User: The target is an ENTH domain-containing protein from Pentapetalae, possibly just one domain of it, and the binder is a 63-residue minibinder.

Target: MGRLWKRASGALKDRNSILAASLARKTAHRHPEVELSVIKATSHDDTKVDYDAARVVFRLICTSPVCFRAFLWALSHRMERTCSWAVALKGVILMHGALGCDSKAVRTIGRLPFDLSSFSDGHGNPKKRWGFNDFVRAYYAFVDQKSALMLITL

Starting design: MSDEDYRRVLRFLSGRSPRKPPKSLVDRIEDFVRPFAEFFDPEAYRELEELLEELRRRARRRR

How does the design sit?

Reply: All structures and outcomes here are computed predictions, and real binding may differ. The binder has three helices and rests mainly on the second and third. Its F32, F36, F39 and F40 cover a largely hydrophobic target surface including V49, F58, W85, L89 and I93. Its L48, L51, L52 and L55 lie along target W130, F135, Y139 and F142.

User: The first variant changes the binder by D to E at position 3, E to Y at position 38 and L to A at position 52. D3 grazes target K128, E38 forms a salt bridge with target R55, and L52 touches target F135. Is this worth keeping?

Reply: No, predicted binding declines, and no reliable pose emerges. Losing the salt bridge or shrinking the leucine could be responsible, but the effects cannot be separated.

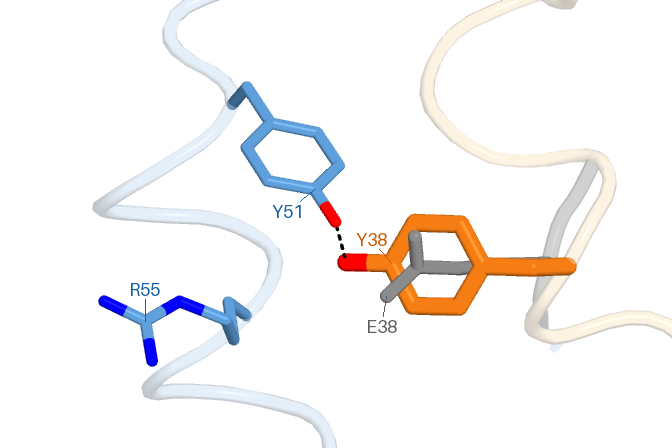
E to Y at position 38 near target Y51 and R55, with the old side chain gray, the new one orange and target residues blue. Only one of the repeated predictions is pictured each time, with dashes for its possible hydrogen bonds; the text goes by what most predictions agree on, which may be fewer bonds.

User: Take F to K at position 32, where the ring lies against target D46, V49, W85, A86, L89 and K90. How does this variant bind?

Reply: More weakly than the starting design, by prediction, with its placement uncertain. In this setting, lysine probably cannot replace the ring's broad packing.

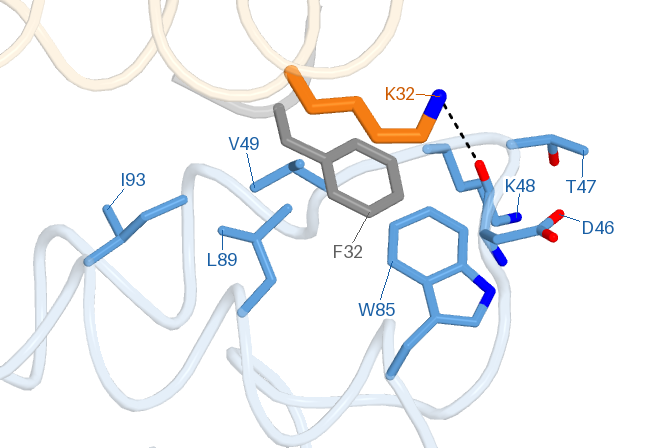
F to K at position 32, with target D46, V49, W85 and L89.

User: Next come L to Y at position 10, F to Y at position 36 and L to G at position 51. L10 has no steady contact, F36 touches target V49, A54, F58, I93 and L94, and L51 meets target Y139 and F142. What happens to the complex?

Reply: It is predicted to weaken, and the pose is unresolved. Glycine removes packing and tends to destabilize helices, while tyrosine at 36 may bury a hydroxyl. Either could contribute.

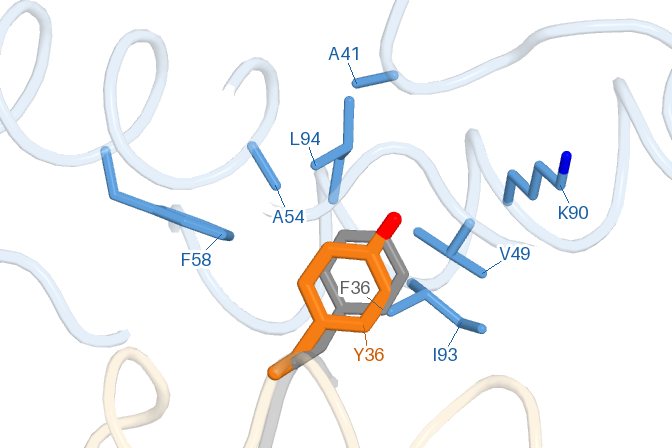
F to Y at position 36, with target V49, F58, I93 and L94.

User: Binder D41, in a loop, only brushes target G100 and K146. Does D to N at position 41 make a stronger binder?

Reply: No, the prediction is about equivalent, though without a trustworthy pose. That tentatively suggests the charge matters little. The starting design remains the current lead.

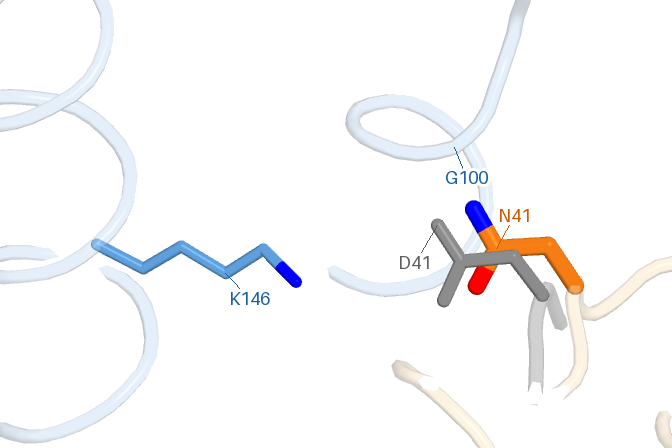
D to N at position 41, near target G100 and K146.

User: Consider F to L at position 36 with F to I at position 39. F36 sits in its hydrophobic patch, and F39 touches target A54, R55 and F58. Would the pair be worth adopting?

Reply: Yes, modelled binding improves, making this the current lead. The pose shifts: L36 meets target Y51, and I39 meets target Y51, R55 and F58. Binder F40 also reaches target F58, while binder E38 loses its salt bridge. Smaller hydrophobic side chains may let the binder settle better, though neither substitution is tested alone.

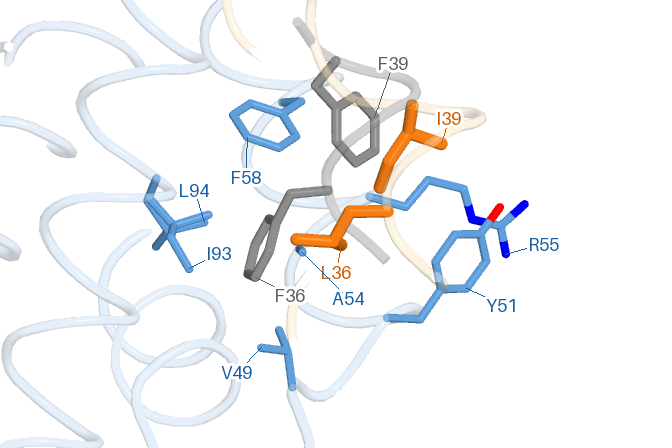
F to L at position 36 and F to I at position 39, with target Y51, R55 and F58.

User: Binder L51 now rests on target Y139. How does L to A at position 51 compare with the current lead?

Reply: It is expected to bind more weakly, and has no dependable pose. Alanine suits helices, so lost hydrophobic reach is the likelier cause.

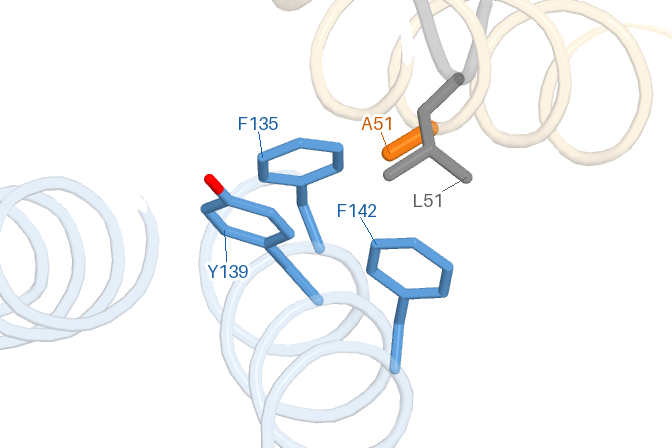
L to A at position 51, with target F135, Y139 and F142.

User: Suppose L to A at position 51 comes with I to M at position 29 and F to A at position 32. I29 touches target F135, and F32 spans target D46 through V49, W85, L89 and K90. What does that do to the complex?

Reply: It weakens greatly in the prediction, with no clear placement. The drop exceeds that from position 51 alone, plausibly because the large ring is gone, although the methionine may contribute.

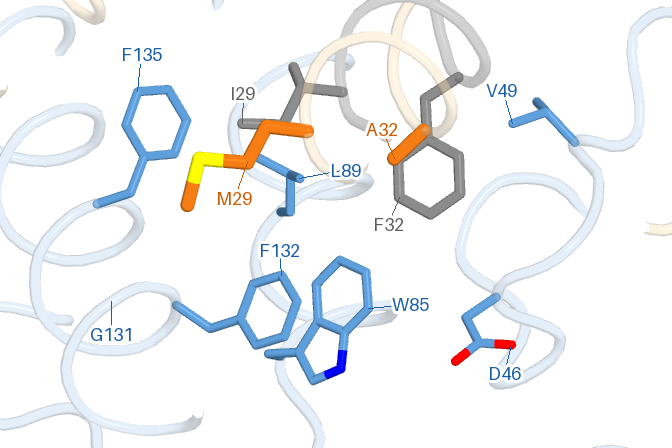
F to A at position 32 and I to M at position 29, with target W85, L89 and F135.

User: Binder D5, in the first helix, has no steady target contact. Is D to A at position 5 stronger?

Reply: Yes, it is predicted to be stronger and becomes the current lead. A5 makes no steady contact either, so contacts do not explain the gain. Alanine may simply favor the helix.

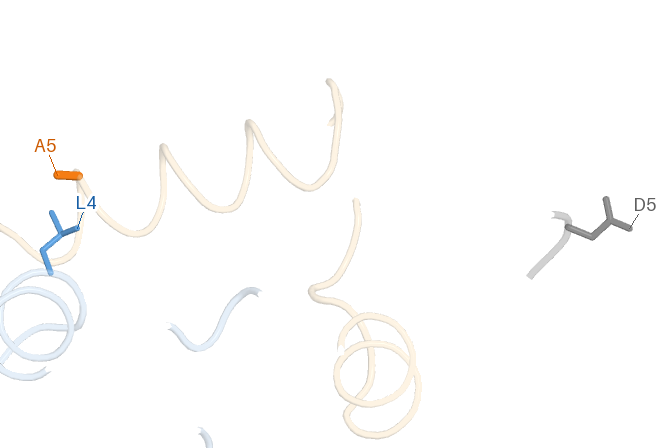
D to A at position 5 near target L4, with the old binder laid onto the new pose.

User: Now try K to N at position 20, F to K at position 32 and F to L at position 40. K20 has no steady partner, F32 still covers the patch around target W85, and F40 touches target F58, I93, H96 and G97. Are these worth keeping?

Reply: Yes, predicted binding improves greatly, and all three enter the current lead. In a shifted pose, K32 forms a salt bridge with target D46 and lies against target W85 and F132, despite the like charge of target R3 nearby. L40 touches target I93 and H96, N20 grazes target W130, and binder V33 gains target L89 and F135. Lysine alone at 32 fares worse in the starting design, so its value appears to depend on the surrounding residues and pose.

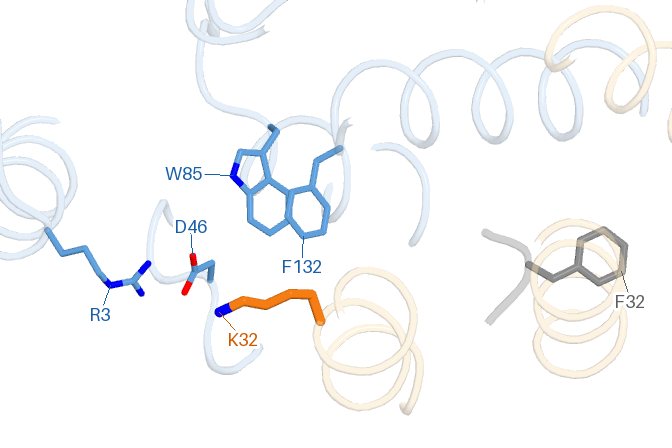
F to K at position 32 with target R3, D46, W85 and F132, the old binder laid onto the new pose.

User: Then Y to L at position 6, V to I at position 9 and L to F at position 52. Y6 skims target F142, V9 touches target A138, A141 and F142, and L52 meets target F135. How does this variant bind?

Reply: More tightly, by prediction, so it becomes the current lead. L6 settles on target F142, I9 reaches target F142, Q145, K146 and L149, and F52 stays on target F135. Binder M1, L10 and F12 gain contacts too, while a few elsewhere drop out. Fuller packing by the first helix may explain the shared gain.

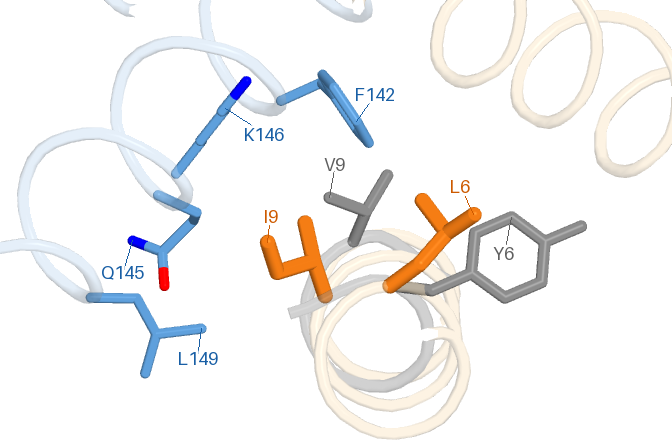
V to I at position 9 and Y to L at position 6 with target F142, Q145, K146 and L149, the old binder laid onto the new pose.

User: Binder L40 sits against target I93 and H96. What does L to W at position 40 do to the complex?

Reply: It is predicted to weaken sharply, leaving no credible pose. This spot accommodates leucine and, in earlier poses, phenylalanine, so tryptophan is probably too bulky.

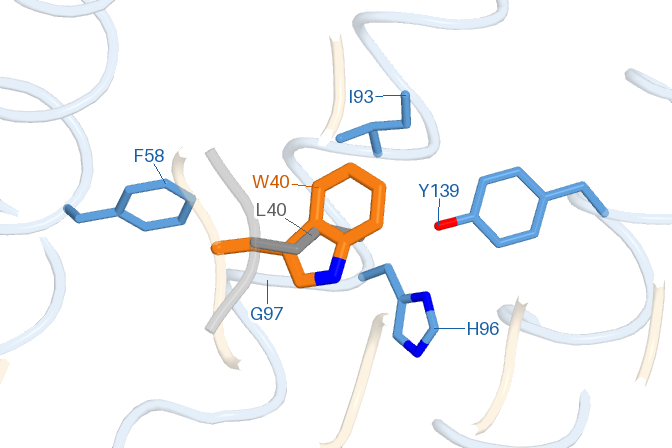
L to W at position 40, with target F58, I93, H96 and Y139.

User: Take L to F at position 6, L to F at position 36 and E to A at position 38. L6 touches target F142, L36 touches target K48, and E38 grazes target Y51. Is this a stronger binder?

Reply: No, it is computed to be weaker. F6 and A38 keep the same partners, and F36 spreads across target D46, K48, W85, L89, K90 and I93. However, binder L10 loses target F142 and binder L51 loses target F135. The added bulk may disturb neighboring packing.

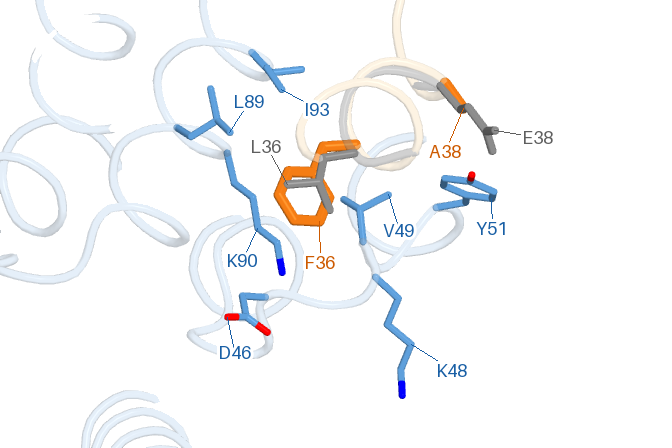
L to F at position 36 and E to A at position 38, with target K48, Y51, L89 and I93.

User: Binder I39 now touches target V49, Y51, A54, F58, I93 and L94. Is I to V at position 39 worth adopting?

Reply: Not especially; expected binding barely changes, so isoleucine stays. Valine retains only target V49, Y51 and A54, suggesting the deeper contacts are dispensable.

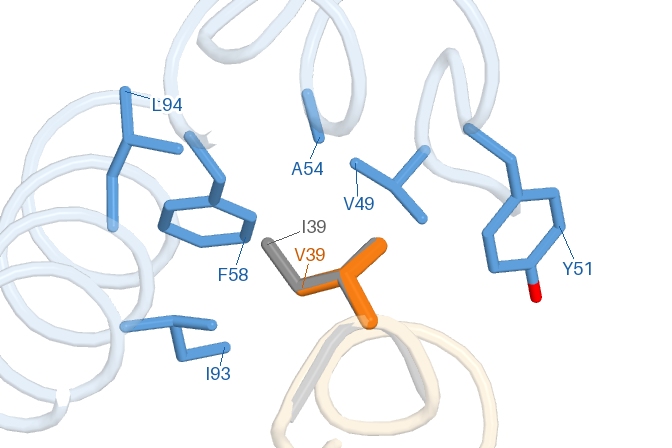
I to V at position 39, with target V49, Y51, A54, F58, I93 and L94.

User: Binder P21, in a loop, lies on target W130. How does P to F at position 21 compare?

Reply: It is modelled to bind much as the current lead does, and is not kept. F21 finds no steady partner, so the proline's contact seems to add little.

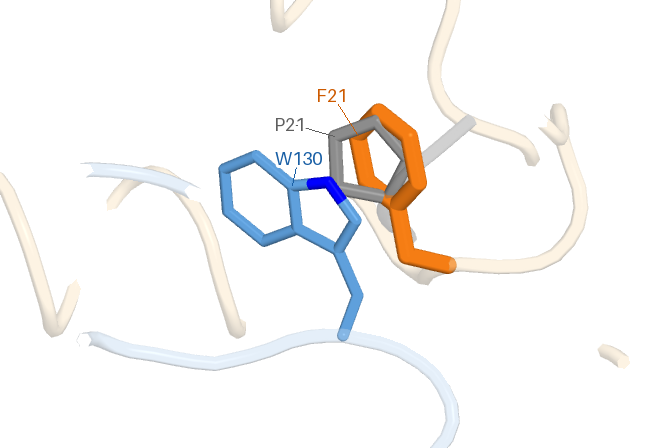
P to F at position 21, near target W130.

User: Next are F to L at position 12, R to N at position 19 and E to K at position 47. F12 touches target Q145. R19 has a backbone hydrogen bond to target W130 and a salt bridge with target D134. E47 hydrogen-bonds to target H96, touches target F142 and pairs with target K146. What happens to the complex?

Reply: It weakens greatly in the prediction. The pose shifts, L12 and N19 have no steady contacts, and K47 keeps only target F142, which binder L6 and I9 lose. Reversing the charge beside target K146 is a plausible cause, but it is not isolated.

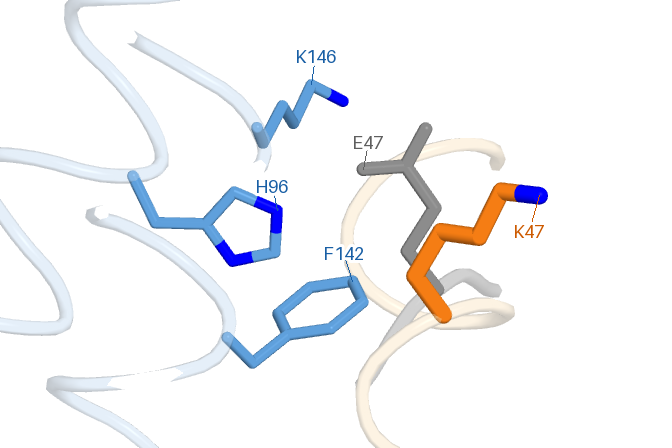
E to K at position 47, with target H96, F142 and K146.

User: Binder L13 touches target A141 and F142. Is L to V at position 13 stronger?

Reply: Yes, it is predicted to be stronger and becomes the current lead. V13 keeps both partners and adds target A138, although binder R19 loses its salt bridge. The shorter side chain probably fits more snugly against the small alanines.

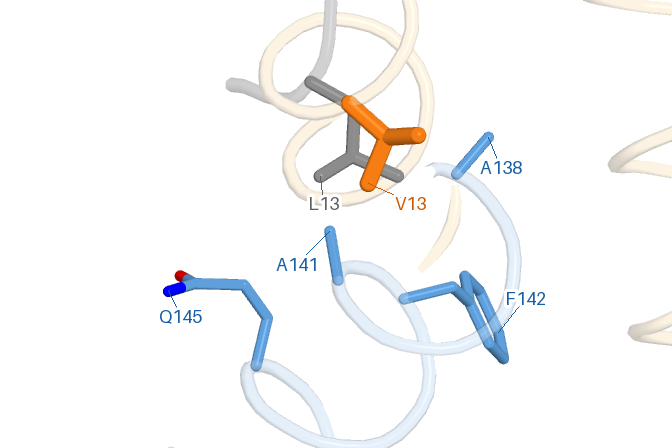
L to V at position 13, with target A138, A141, F142 and Q145.

User: Binder A5 now just brushes target L149. Is A to R at position 5 worth keeping?

Reply: Not especially; predicted binding hardly moves, so alanine stays. R5 reaches target T153, and binder I9 regains target L149, but these peripheral contacts seem to matter little.

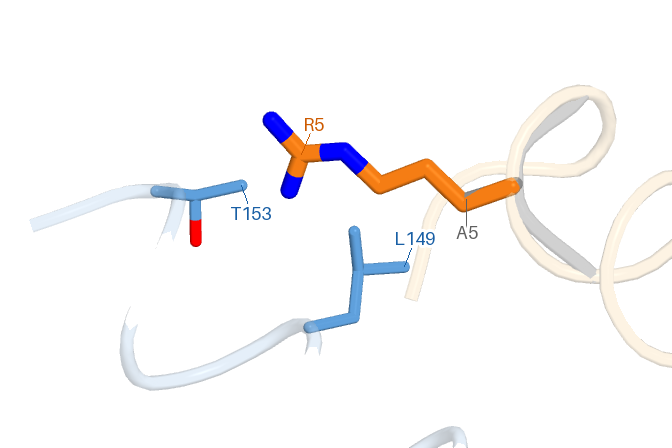
A to R at position 5, with target L149 and T153.

User: Binder L36 rests on target K48. How does L to E at position 36 bind?

Reply: Far more weakly than the current lead, by prediction. E36 touches target K90 without a salt bridge, the pose shifts, and binder M1, L6 and I9 lose contacts. Despite the nearby lysines, a carboxylate is probably costly beside target V49, L89 and I93.

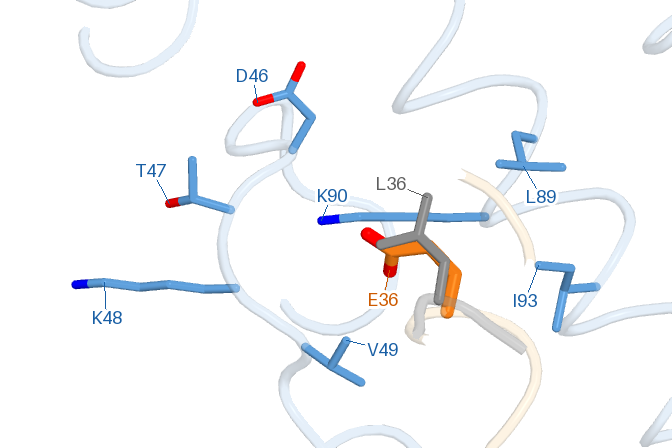
L to E at position 36, with target K48, V49, L89, K90 and I93.

User: Binder R28 has no steady target contact in this pose. What does R to E at position 28 do to the complex?

Reply: Nothing notable is predicted, and arginine stays. E28 also finds no partner, which probably explains why reversing the charge is tolerated.

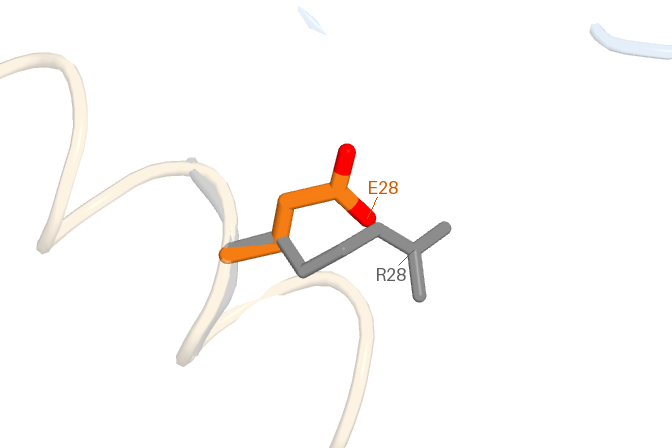
R to E at position 28, with no target residue close enough to draw.

User: Which design is best overall, and what does this target want?

Reply: The best is the current lead, with a confidently modelled interface and far better predicted binding than the start. It carries A5, L6, I9, V13, N20, K32, L36, I39, L40 and F52.

Final design: MSDEALRRILRFVSGRSPRNPPKSLVDRIEDKVRPLAEILDPEAYRELEELFEELRRRARRRR

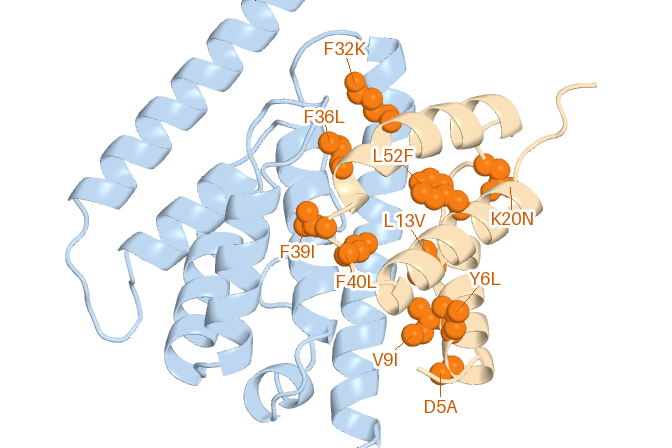
The whole final complex, with the target pale blue, the binder pale orange and side chains that differ from the start as orange spheres.

The predictions favor hydrophobic packing from all three binder helices. Binder L6, I9, L10 and V13 gather around target F142, with valine preferred to leucine at 13. Binder I29, V33, L48, L51, F52 and L55 cover target F135 and Y139. Medium aliphatic side chains suit binder positions 36, 39 and 40, along the target surface from K48 and Y51 to I93 and H96.

The favored pose also pairs binder E47 with target K146 and H96, and binder K32 with target D46, though that lysine appears to depend on its context. Binder positions 21 and 28 tolerate the changes tried, and position 5 takes alanine or arginine. The predictions argue against glutamate at 36, tryptophan at 40 and shrinking L51, and less certainly against aromatic rings at 36 or a positive charge at 47.